The starting design was an antibody Fv set against an alpha/beta hydrolase from Mycobacteriaceae, with CDR-H3 lying across a helix and the light chain gathered around that helix's end. The structures and outcomes here all came from prediction, so they are plausible estimates rather than measurements.

Target sequence: VPCLPRLGASSHAEELGVDAGRLAVVGDSAGGSLAAGVALAARDRGGPAICAQVLLYPGLDRDMSAPSITLLADAPMLSRDDIEYLHSLADTGTDPYLVPAYATDLSGLPPTIVVTAGCDPIRDWGERYAERLRDTGVQTTCTRYPGMYHGFLMRSEATARARVAIAEVGGLLRAKFDNPLRF

Starting design: VH: QVQLVQSGGGLVQPGGSLRVSCAASGFTFSDYAMDWVRQAPGKGFEWVGRSRSEENNYTTEYAASVRGRFTISRHTSEDLLYLELNTVKTEDTAVYFCARPMLILFGGFLFPGPFDIWGQGTMVTVSS VL: DIQMTQSPSSVSASVGDRVIITCRASQGVYKYLAWYQQKPGRAPRLLIYDASTLQSGVPSRFSGRGSGTEFTLTINSLQPEDFATYYCQQDYLITLTFGGGTKVEIK

Binder residues carry H: or L: for the heavy or light chain and are numbered sequentially, not by an antibody scheme; target residues have no prefix. In CDR-H3, H:F106, H:F109 and H:F111 covered a largely nonpolar surface formed by the helix from L34 to A42, strand residues L23 and V25, and neighboring loops. At the helix's end, L:D91 made a salt bridge with R45, and L:I94 shared a backbone hydrogen bond with D44. H:R50 and H:R52 bonded to the backbone of R45 and G46, while CDR-L1 met the stretch from T94 to Y97.

The first mutant changed F to R at position 109 of the heavy chain, where the ring had rested against L23, V25, V38 and P48. The edit was computed to be highly unfavorable, and the starting design remained the working design. The mutant could not be placed reliably on the target, so its contacts were unknown. Most likely a charged group was too costly to bury among side chains that offered it no polar partner.

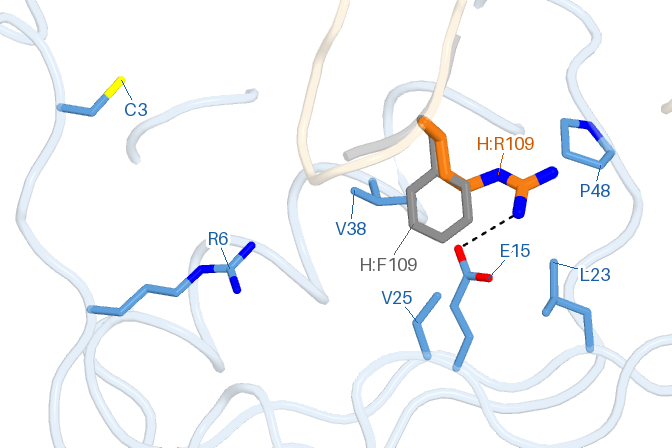
F to R at H:109 near L23, V25, V38 and P48, with the old side chain in gray, the new one in orange and target residues in blue. Throughout, dashed lines are the polar contacts of just the one model drawn; a bond that most other predictions lack is treated as absent in the text.

In CDR-L1, Y to L at position 30 replaced a tyrosine that had touched T94 and P96. This mutant was predicted to bind more tightly and became the working design. Leucine kept the contact with P96 but not T94, and nearby L:Y32 lost a hydrogen bond to D95. A smaller aliphatic group may have sat more comfortably against the proline, although the contacts alone did not explain the gain.

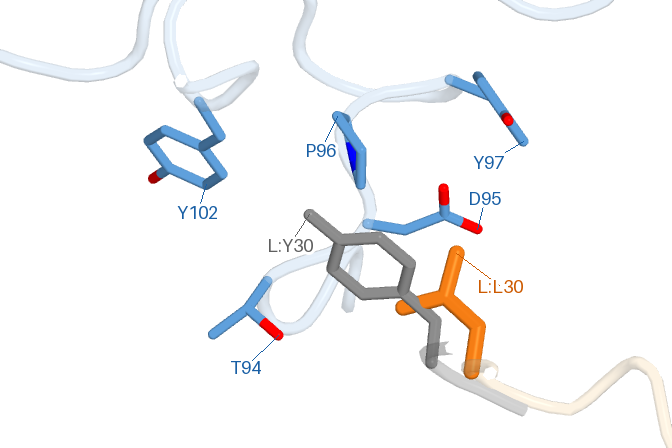
Y to L at L:30, beside T94, D95, P96 and Y97.

Two CDR-H3 edits then came together, F to L at position 109 and F to L at position 111. H:F109 had filled the patch between strand and helix, and H:F111 had lain over V38, A41, A42, G47 and P48. The pair scored far below the working design and was dropped. No dependable binding arrangement emerged. Leucine preserved the nonpolar character, which suggested that ring size or flatness mattered too, but the loss could not be assigned to either position.

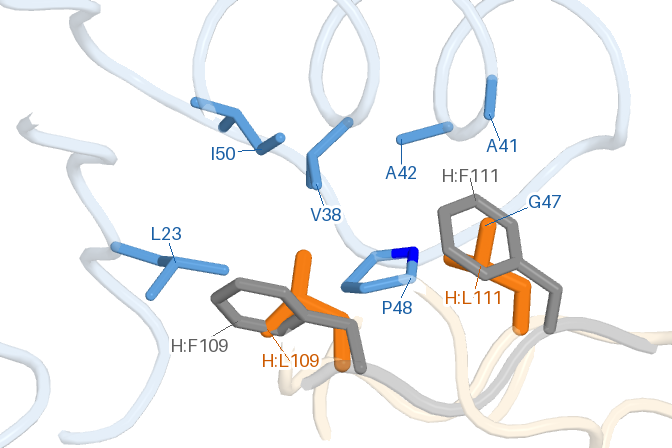
F to L at both H:109 and H:111, with L23, V38, A41, A42 and P48.

Back in CDR-L1, Y to E at position 32 removed a ring that had leaned on R45 and Y97. Predicted binding was much weaker, and the tyrosine stayed. The glutamate did form a salt bridge with R45, and H:R50 and H:R52 regained backbone hydrogen bonds, but the Y97 contact disappeared, as did that of H:P112 with G46. Since R45 already had L:D91 as a partner, another carboxylate probably added less than the aromatic surface had provided.

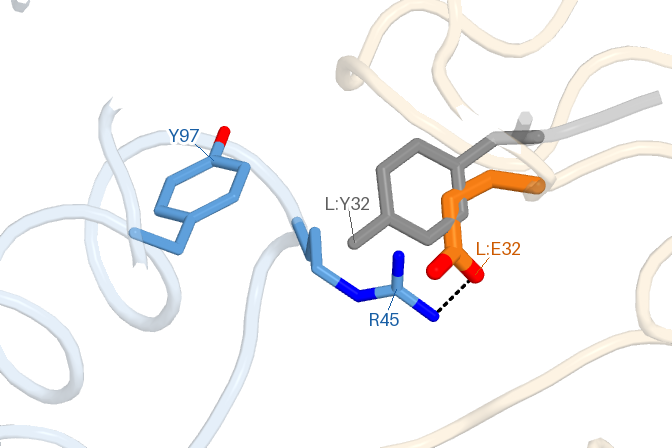
Y to E at L:32, next to R45 and Y97.

The next mutant combined heavy-chain edits R to L at position 50 and G to K at position 107. In the working design H:R50 only grazed R45, and H:G107 lay lightly against L34 and V38. The combination was computed to be unfavorable and was not kept. H:L50 found no lasting partner, while H:K107 pressed against L34 and V38 and its neighbor H:F106 lost contact with G37. The lysine may have crowded the loop, though this mutant could not separate the two edits.

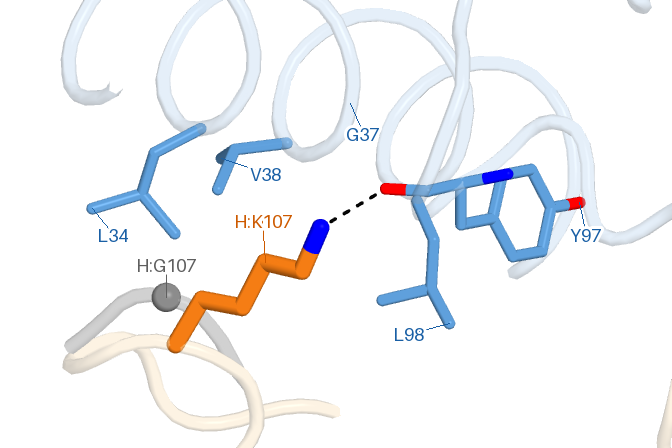
G to K at H:107, alongside L34, G37 and V38.

Another mutant carried only G to E at position 107 of the heavy chain, replacing the same glycine beside L34 and V38. It scored below the working design, so glycine was retained. Like lysine, glutamate reached both residues while H:F106 lost G37. The same shift with opposite charges pointed to bulk, or to the loss of glycine's backbone freedom, more than to the sign of the charge.

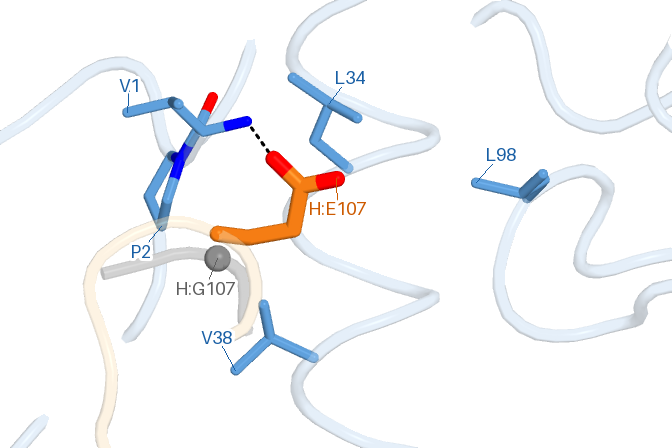
G to E at H:107, near L34, V38 and L98.

In CDR-H1, A to F at position 33 enlarged a residue that had made no consistent contact with the target. The edit was computed to be favorable and entered the working design. The ring settled against G47, H:R52 bonded to that residue's backbone, and H:N57 reached A20. H:E55 also came close to the like-charged E15, an apparently tolerable cost. Glycine leaves its backbone exposed, and the flat ring plausibly filled vacant space over it.

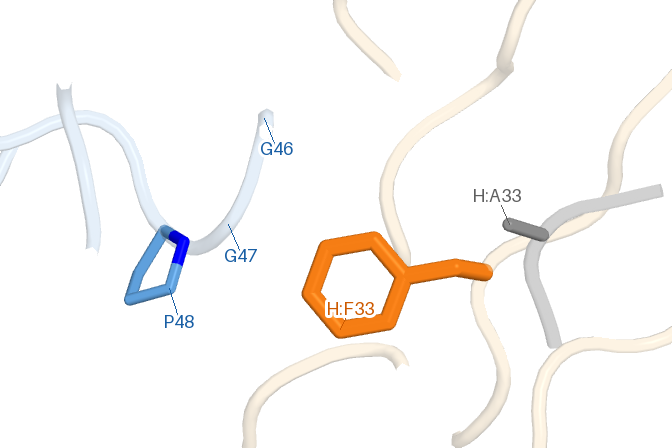
A to F at H:33, facing G46, G47 and P48.

The heavy chain then received R to T at position 52 together with I to S at position 104. The arginine had bonded to the G47 backbone, and the isoleucine had just brushed R45. Tighter binding was predicted, and both edits were carried forward. Neither new side chain held a target contact. Instead H:N56 took over the bond to G47, L:L30 reached Y97 and L:Y92 reached D44, while H:F106 lost A41 and H:P112 lost G47. Trimming the side chains may have let the Fv settle differently, but neither edit could be credited alone.

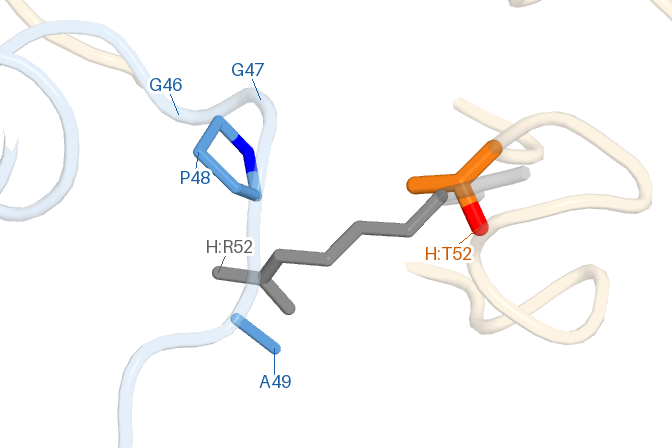
R to T at H:52, by the loop from G46 to A49.

In CDR-H2, N to G at position 57 removed the side chain that had touched A20. The mutant scored about level with the working design, which kept its asparagine. Glycine made no lasting contact, so this peripheral touch seemed to contribute little.

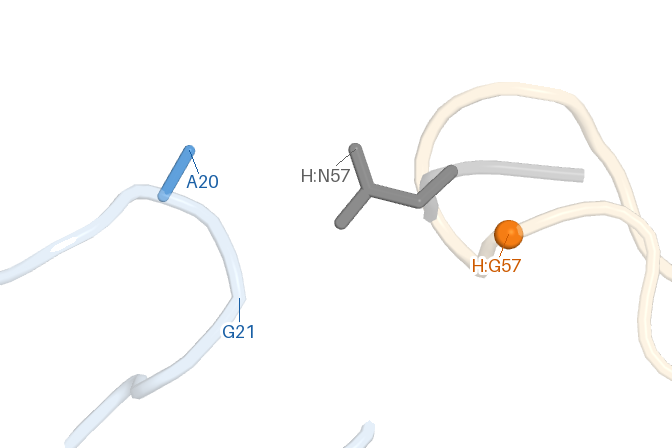
N to G at H:57, opposite A20 and G21.

One residue earlier, N to W at position 56 replaced the heavy-chain asparagine bonded to the G47 backbone. This mutant was predicted to bind more weakly and was set aside. Tryptophan reached L23 and P48 but gave up the hydrogen bond, while L:Y92 lost D44 and L:I94 lost its packing against R45 and G46. The large ring presumably gained local surface at the price of shifting CDR-L3.

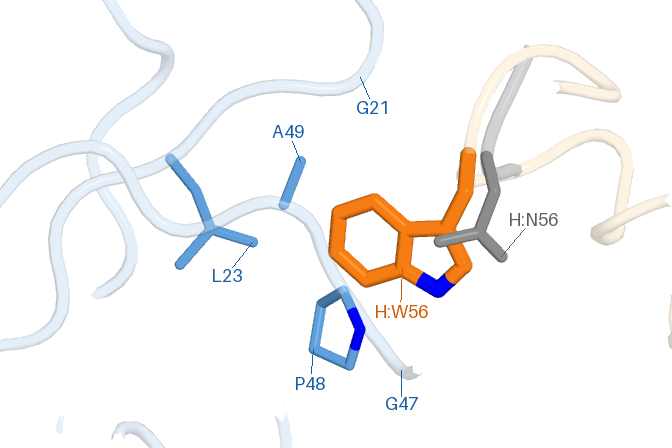
N to W at H:56, with L23, G47 and P48.

With R to K at position 50 of the heavy chain, the arginine skimming R45 was exchanged for another cation. The edit was computed to be roughly neutral and was not adopted. Lysine did not engage the target, suggesting that the arginine's marginal contact mattered little.

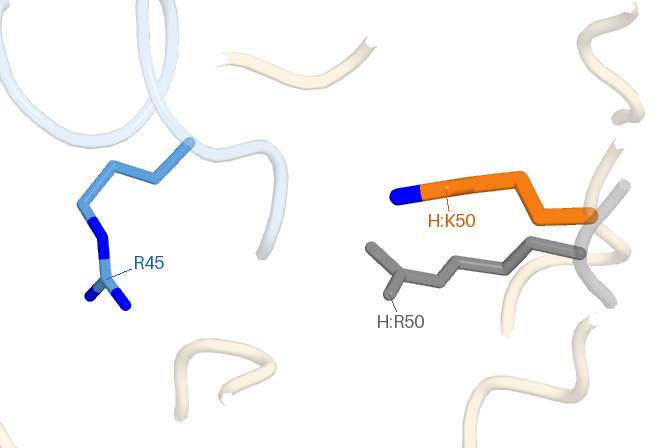
R to K at H:50, near R45.

On the light chain, L to I at position 30 altered the branching of the residue lying against P96 and Y97. Predicted binding was essentially unchanged, and leucine stayed. Isoleucine touched the same residues, so the site appeared to accept either aliphatic shape.

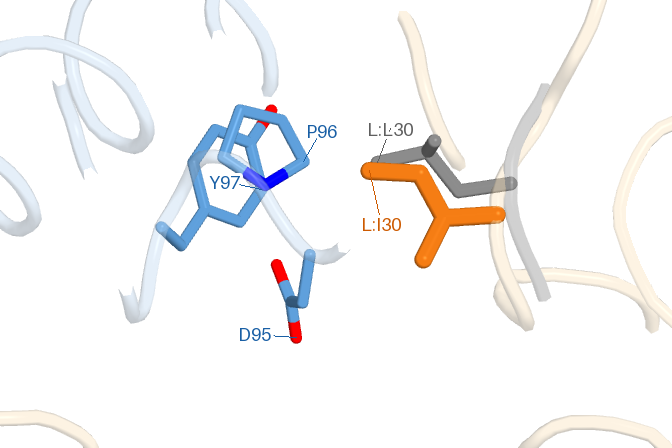
L to I at L:30, beside P96 and Y97.

A further CDR-H3 mutant paired F to R at position 106 with F to I at position 109. H:F106 had covered L34, G37, V38 and Y97, and H:F109 now touched E15, V25, V38 and P48. It scored far below the working design and was discarded. Its position on the target was too uncertain to describe. Putting a charge on the nonpolar helix face and shrinking H:109 could each have contributed.

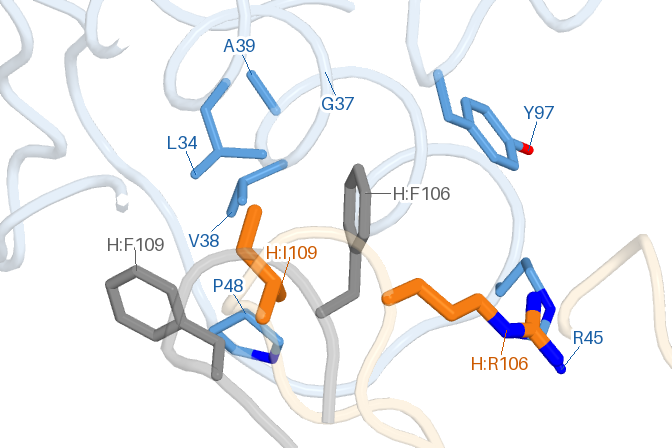
F to R at H:106 and F to I at H:109, laid onto the working design's pose near L34, G37, V38, P48 and Y97.

L to Y at position 30 restored the original light-chain residue in place of the leucine touching P96 and Y97. The reversion was computed to be unfavorable, and leucine was kept. Tyrosine regained T94 but lost Y97, and L:I94 no longer rested against R45 and G46. Together with the earlier mutants here, this suggested that a moderate aliphatic side chain seated the light chain better than the longer ring.

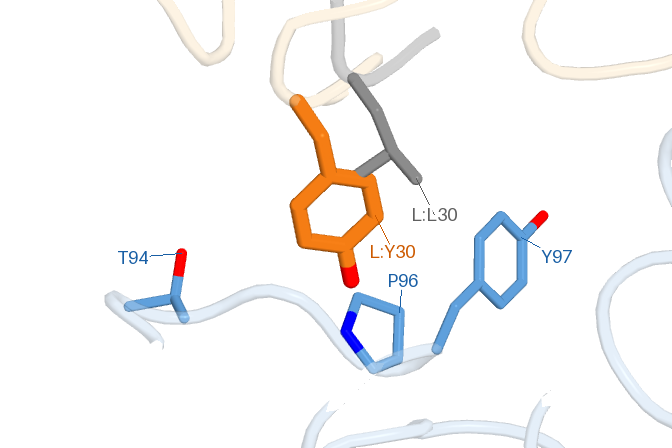
L to Y at L:30, with T94, P96 and Y97.

The best design therefore carried Y to L at position 30 of the light chain and, on the heavy chain, A to F at position 33, R to T at position 52 and I to S at position 104. It scored far above the starting design, with a confidently modelled interface.

Final design: VH: QVQLVQSGGGLVQPGGSLRVSCAASGFTFSDYFMDWVRQAPGKGFEWVGRSTSEENNYTTEYAASVRGRFTISRHTSEDLLYLELNTVKTEDTAVYFCARPMLSLFGGFLFPGPFDIWGQGTMVTVSS VL: DIQMTQSPSSVSASVGDRVIITCRASQGVLKYLAWYQQKPGRAPRLLIYDASTLQSGVPSRFSGRGSGTEFTLTINSLQPEDFATYYCQQDYLITLTFGGGTKVEIK

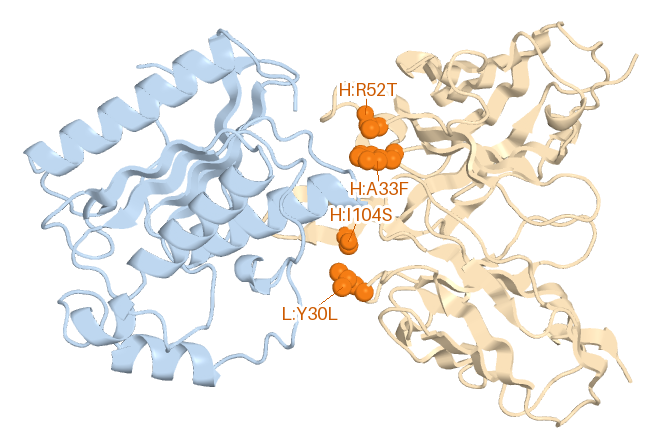
The whole final complex, with the target in pale blue, the binder in pale orange and side chains that differ from the start as orange spheres.

For this target, the predictions favored phenylalanines at H:106, H:109 and H:111 over the nonpolar surface around V38 and P48, with glycine at H:107, though of those rings only H:109 was tested alone. They also favored an aromatic at L:32 against R45 and Y97, leucine or isoleucine at L:30, phenylalanine at H:33 over G47, and a small hydrogen-bonding residue at H:56. Small polar residues at H:52 and H:104 were supported as a pair. L:D91 and L:I94 held R45 and D44 in both the starting and final models but were never varied, while H:50 accepted lysine and H:57 glycine. The things to avoid, by these predictions, were charges on the nonpolar patch, smaller replacements for the CDR-H3 rings, trading the L:32 ring for a salt bridge, and bulk at H:107 or H:56 that disturbed existing contacts.